# Fitting a minibinder to a bacterial GA module-containing protein

The surface covered by the starting binder lay mainly on two helices of the target, a bacterial GA module-containing protein. It offered valine and isoleucine side chains for nonpolar packing, alongside threonines, an asparagine and a lysine. The binder was a 78-residue minibinder with three helices.

Target sequence: AKNNANQRLSTLDNLNNAQKGAVTGNINQAHTVAEVTQAIQTAQELNTAMGNLKNSLNDKDTTLGSQDFADADPEKKNAYNEAVRNAENILNKSTGTNVPKDQVEAAMNQV

Starting binder: SYEEEYERKIESLERLIENSEPGSDEWVKAVGYLILIEVKREDSEEAKAVLRSYLENHEGEDGFEEVEEEIREYLAAQ

All structures and binding outcomes here were predicted by computation, and none was measured. Each round made its swaps in the working design, the best binder so far, and was judged against it.

## Round 1

Swapping G to L at position 23, I to V at position 35 and E to L at position 59 sent computed binding sharply down. No reliable pose emerged. Binder I35, in helix 2, had packed against target V36, while loop residues G23 and E59 made little or no contact. Leucine may have crowded the glycine's turn, or valine weakened the packing.

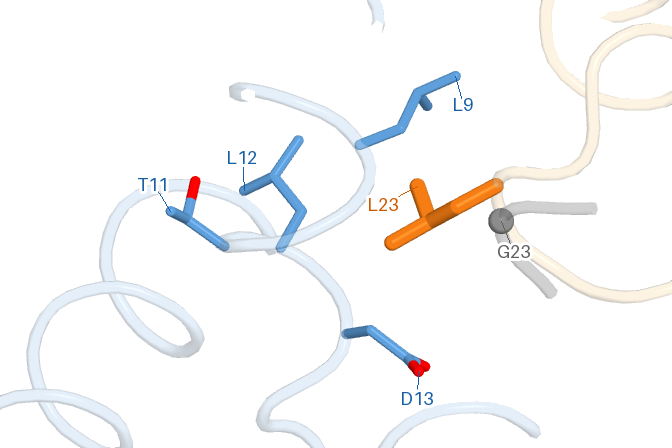
G to L at position 23 near target L9, T11 and L12, with the old side chain gray, the new one orange and target residues blue. The close-ups each come from a single predicted structure, whose polar contacts are dashed; a bond that most other predictions lack is treated as absent in the text.

## Round 2

With L to K at position 34, V to A at position 50 and E to D at position 59, the binder was predicted to bind far worse. The model could not place it confidently. Binder V50, in helix 3, had rested on target V33, A34 and T37. Binder L34 only grazed target I27, so lysine there may instead have disturbed the binder's own core.

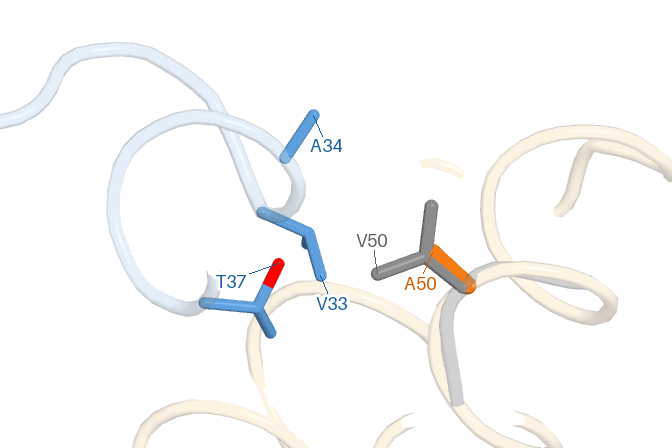
V to A at position 50, overlaid on the earlier pose, beside target V33, A34 and T37.

## Round 3

W to F at position 27 and E to Q at position 59 were predicted to stabilize the complex, and both entered the working design. In helix 2, phenylalanine gave up tryptophan's hydrogen bond to target T24 and packing on V23, but kept target I27 and reached L9. Binder V28 and V31 also met target L9, and the backbone of Q59 hydrogen-bonded to target R8. The pair seemed to benefit from engaging this target loop.

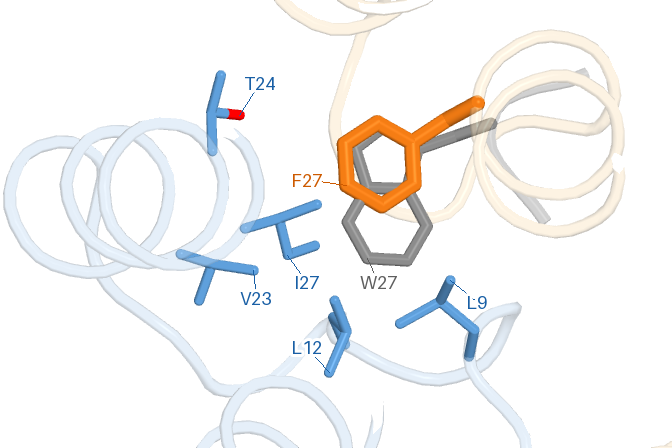
W to F at position 27 among target L9, V23, T24 and I27.

## Round 4

Computed binding fell steeply after G to V at position 23, L to I at position 34 and N to Y at position 57. No dependable pose remained. All three original residues had only brushed the target, N57 from helix 3 near target Q7 and R8, so lost contacts explained little.

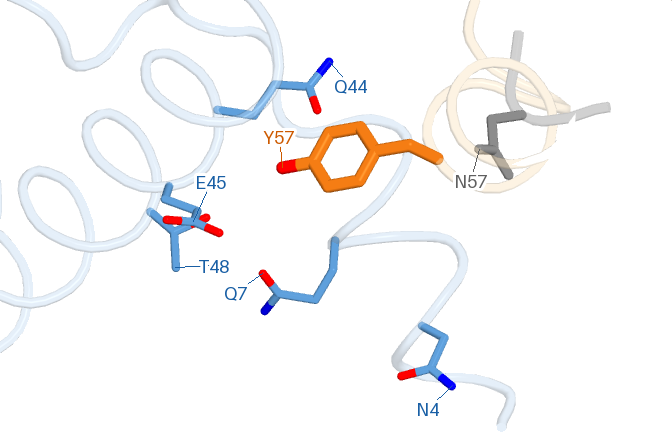
N to Y at position 57 near target N4, Q7 and Q44.

## Round 5

P to E at position 22, V to T at position 31 and H to F at position 58 were predicted to destabilize the complex greatly. The pose became uncertain. Binder loop residue P22 had packed on target K20, V31 on target L9 and I40, and the H58 backbone had bonded to target R8. Threonine's hydroxyl may have suited those nonpolar neighbours poorly.

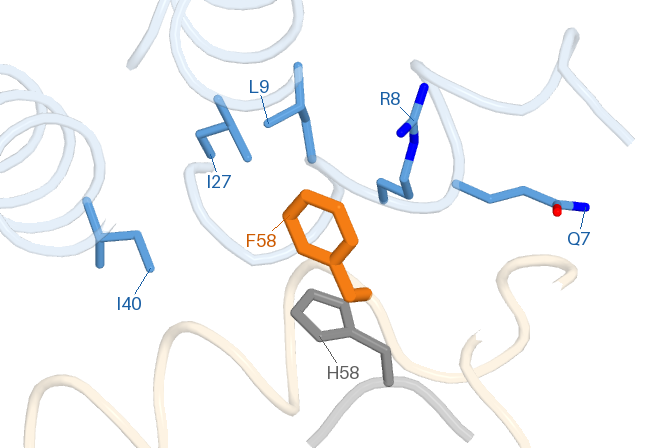
H to F at position 58 near target Q7, R8 and L9.

## Round 6

The variant with E to I at position 14 and I to F at position 17 was predicted to bind much worse. It had no trustworthy pose. In helix 1, E14 had packed on target N28 and bonded to it through its own backbone, while I17 lay lightly against target T24, I27 and N28. An aromatic ring may have been too bulky there.

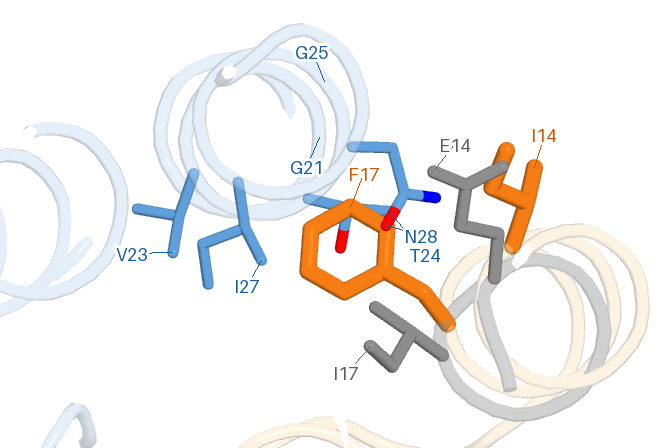
E to I at position 14 and I to F at position 17, overlaid on the earlier pose, near target T24, I27 and N28.

## Round 7

V to A at position 50 and Y to H at position 54 left computed binding about level, and neither was kept. These smaller helix 3 residues lost target T37 and only skimmed V33 and I40, and binder E42 lost its packing. New contacts, binder A47 on target V33 and binder H58 on target L9, may have compensated. Alanine at 50 was thus tolerable here, shifting suspicion in round 2 toward the other swaps.

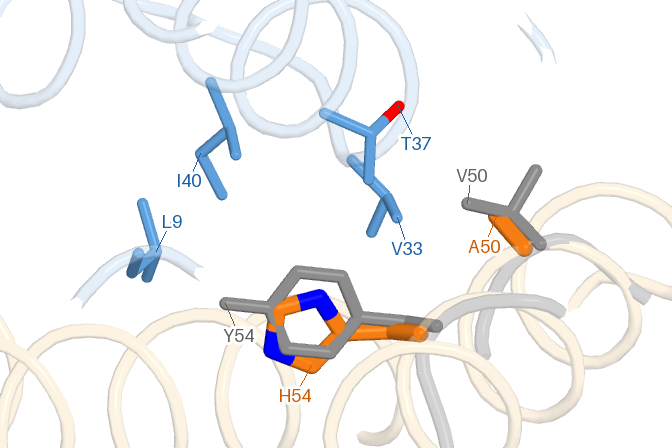
V to A at position 50 and Y to H at position 54, facing target V33, T37 and I40.

## Round 8

E to Y at position 21 together with Y to L at position 54 brought a large drop in computed binding. The model found no convincing pose. Binder loop residue E21 had formed a salt bridge with target K20, which tyrosine cannot do. Leucine also removed the ring that had covered target T37 and I40.

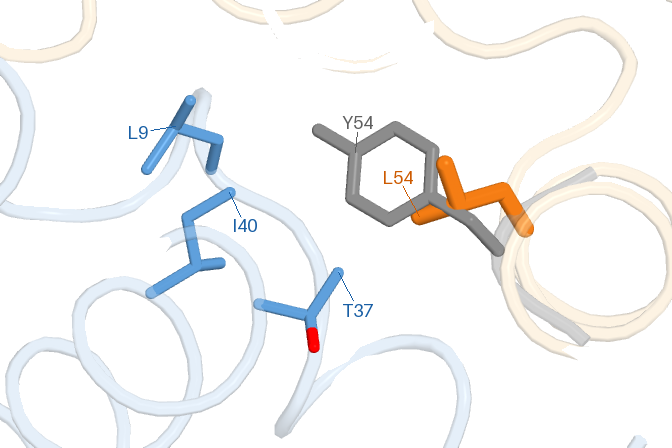
Y to L at position 54, overlaid on the earlier pose, near target L9, T37 and I40.

## Round 9

The swaps E to Q at position 21 and E to S at position 42 were predicted to destabilize the complex severely. Neither new residue held a steady contact. Neutral glutamine lost the salt bridge to target K20. Serine, in helix 2, seemed too short to replace glutamate's packing on target T32 and V33 or its hydrogen bond to the V33 backbone. Binder Y54 also slipped off target T37.

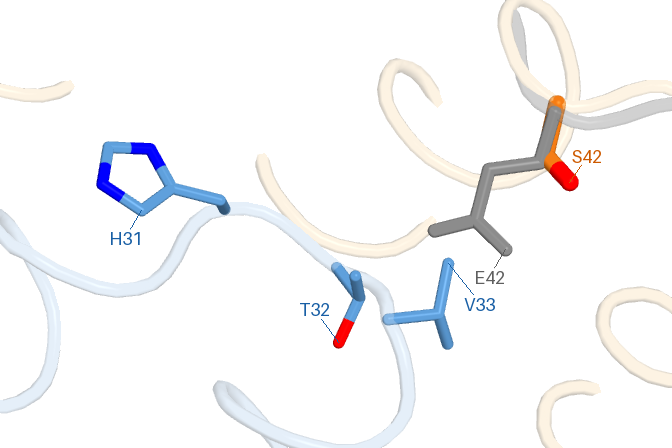
E to S at position 42 beside target H31, T32 and V33.

## Round 10

Combining E to D at position 21, G to I at position 23 and E to Q at position 61 gave a binder predicted to bind far worse. Its placement was unreliable. Binder loop residue E61 had packed along target R8 to S10 and hydrogen-bonded to L9 and S10. Aspartate's shorter reach toward target K20, or another bulky replacement for glycine, could equally have been responsible.

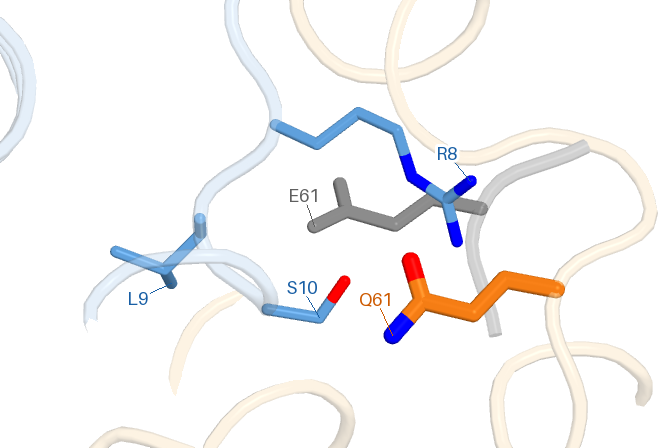
E to Q at position 61 beside target R8, L9 and S10.

## Round 11

Computed binding went down with E to R at position 14 and V to L at position 31. Arginine hydrogen-bonded to the target backbone at I27, N28 and A30. However, leucine traded target L9 for I27 while keeping I40, and binder E42 stopped packing on target T32. The added hydrogen bonds apparently did not offset these changes.

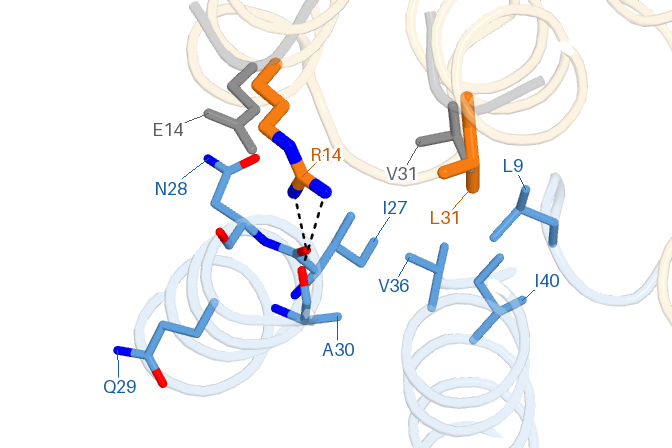
E to R at position 14 and V to L at position 31, near target L9, I27, N28 and I40.

## Round 12

I to S at position 17, E to S at position 18 and I to Y at position 35 were predicted to destabilize the complex markedly. No pose was well supported. Binder E18, in helix 1, had packed on target T24, and I35 on target V33 and V36. The serines may have covered too little surface, or tyrosine may have overfilled the space by the valines.

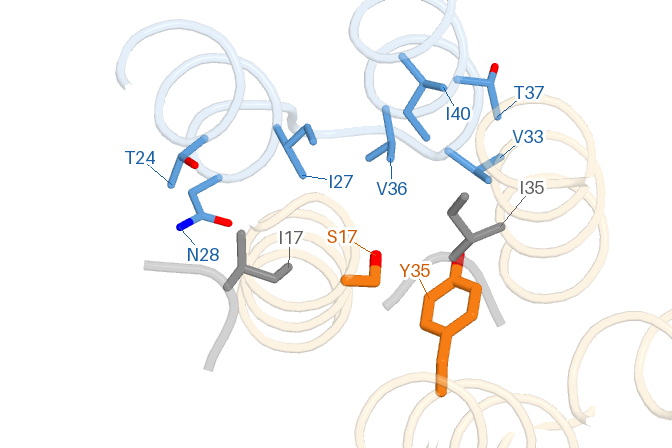
I to S at position 17 and I to Y at position 35, overlaid on the earlier pose, near target T24, V33 and V36.

## Round 13

After E to T at position 14, G to W at position 23 and N to K at position 57, computed binding plunged. The pose was again unresolved. Every replacement of binder G23, near target L9, S10 and L12, had now accompanied a large loss. The loop may need glycine's small size or flexibility, although it was never swapped alone.

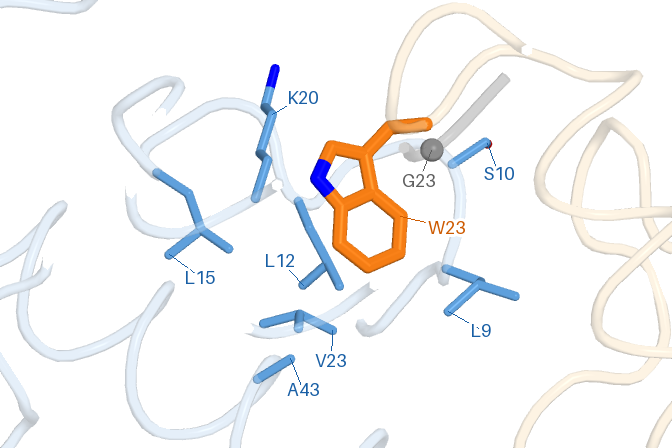
G to W at position 23 near target L9, S10, L12 and K20.

## Round 14

A binder carrying F to L at position 27 and E to P at position 42 was predicted to bind worse. It adopted a different pose, with L27 making no lasting contact and P42 against target Q7 and T11. Losing the ring on target L9 and I27, or the hydrogen bond to the target V33 backbone, may have released the earlier arrangement.

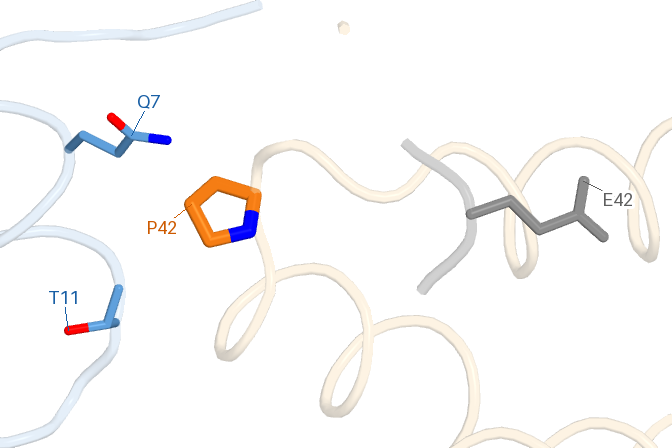
E to P at position 42 near target Q7 and T11, with the old binder overlaid on the new pose.

## Round 15

E to L at position 38, H to Q at position 58 and E to L at position 61 raised computed binding, and all three joined the working design. In helix 2, L38 packed on target V33, a natural nonpolar partner. At the end of helix 3, Q58 hydrogen-bonded to the target backbone at Q7 and L9, and binder R41 gained a bond to the target H31 backbone. Binder L61 packed on target L9 without glutamate's hydrogen bonds, so these were evidently dispensable in this combination.

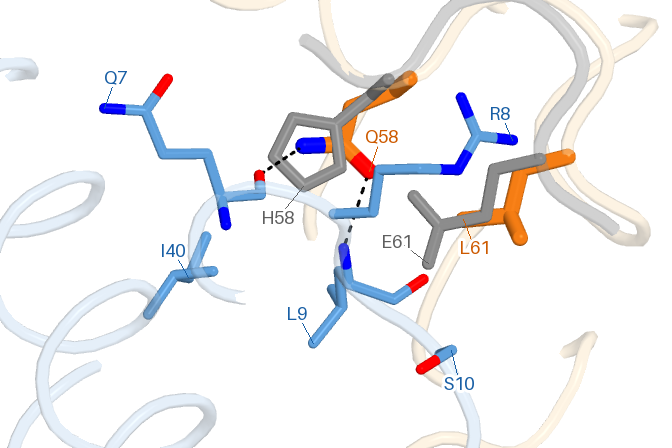
H to Q at position 58 and E to L at position 61 along target Q7, R8, L9 and S10.

## Round 16

With Y to F at position 54 and Q to E at position 59, the binder was predicted to bind better and became the working design. Lacking the hydroxyl, the ring moved from target T37 and I40 to L9, which binder F27 no longer packed against. Binder L38 also reached target T32. The restored E59 kept the backbone bond to target R8 and may have attracted its positive charge, though no salt bridge appeared.

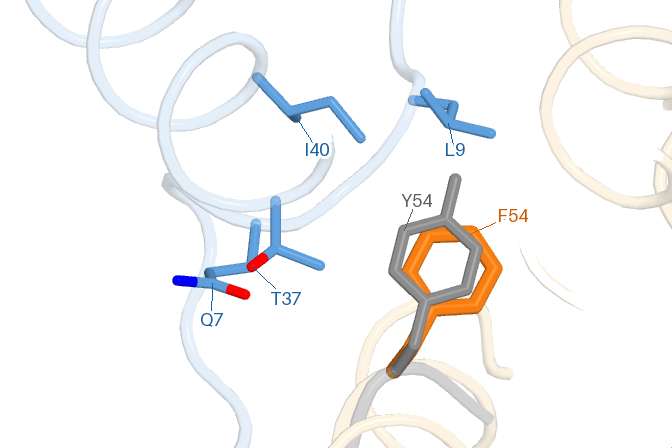
Y to F at position 54 among target Q7, L9, T37 and I40.

## Round 17

E to P at position 42 and Q to R at position 58 drove computed binding far down. No credible pose survived. Both original residues had hydrogen-bonded to the target backbone, E42 at V33 and Q58 at Q7 and L9. Proline can distort a helix, and arginine may have been repelled by target R8.

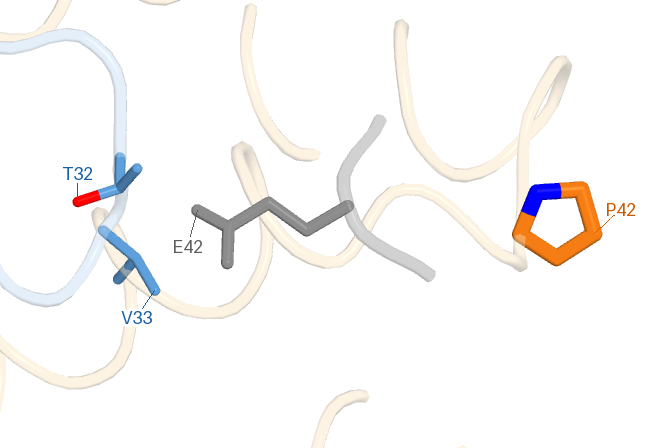
E to P at position 42, overlaid on the earlier pose, beside target T32 and V33.

## The resulting complex

The best design came from round 16. It had a confidently modelled interface and was predicted to bind far better than the start, differing from it by F27, L38, F54, Q58 and L61.

Final binder: SYEEEYERKIESLERLIENSEPGSDEFVKAVGYLILILVKREDSEEAKAVLRSFLENQEGLDGFEEVEEEIREYLAAQ

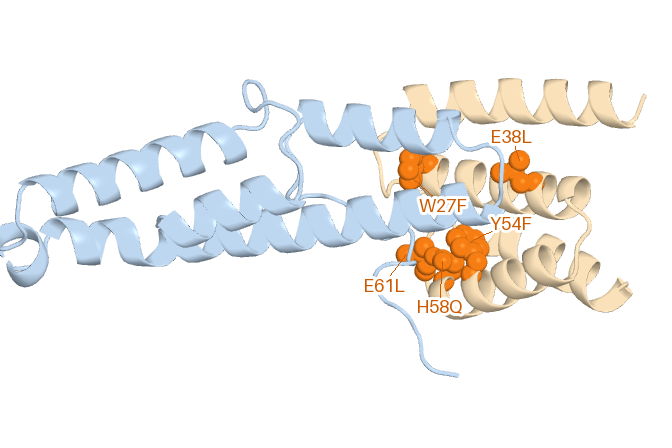
The final complex, with the target pale blue, the binder pale orange and side chains that differ from the start as orange spheres.

## What this target wants

Because swaps were always combined, preferences at single positions remained inferences. The predictions favored nonpolar cover in two places: binder V28, V31, F54 and L61 around target L9, and binder I35, L38, V39 and V50 around target V33. Binder F27 covered target I27, and I17 lay on target T24 and N28.

They also favored polar side chains of suitable reach: binder E21 paired with target K20, E14 against target N28, and R41, E42, N57 and Q58 hydrogen-bonded to the target backbone.

The predictions argued against enlarging binder G23, replacing E14, E21, L34 or E42, putting a polar or larger residue at 31, and placing phenylalanine or arginine at 58. Extra hydrogen bonds did not guarantee better computed binding.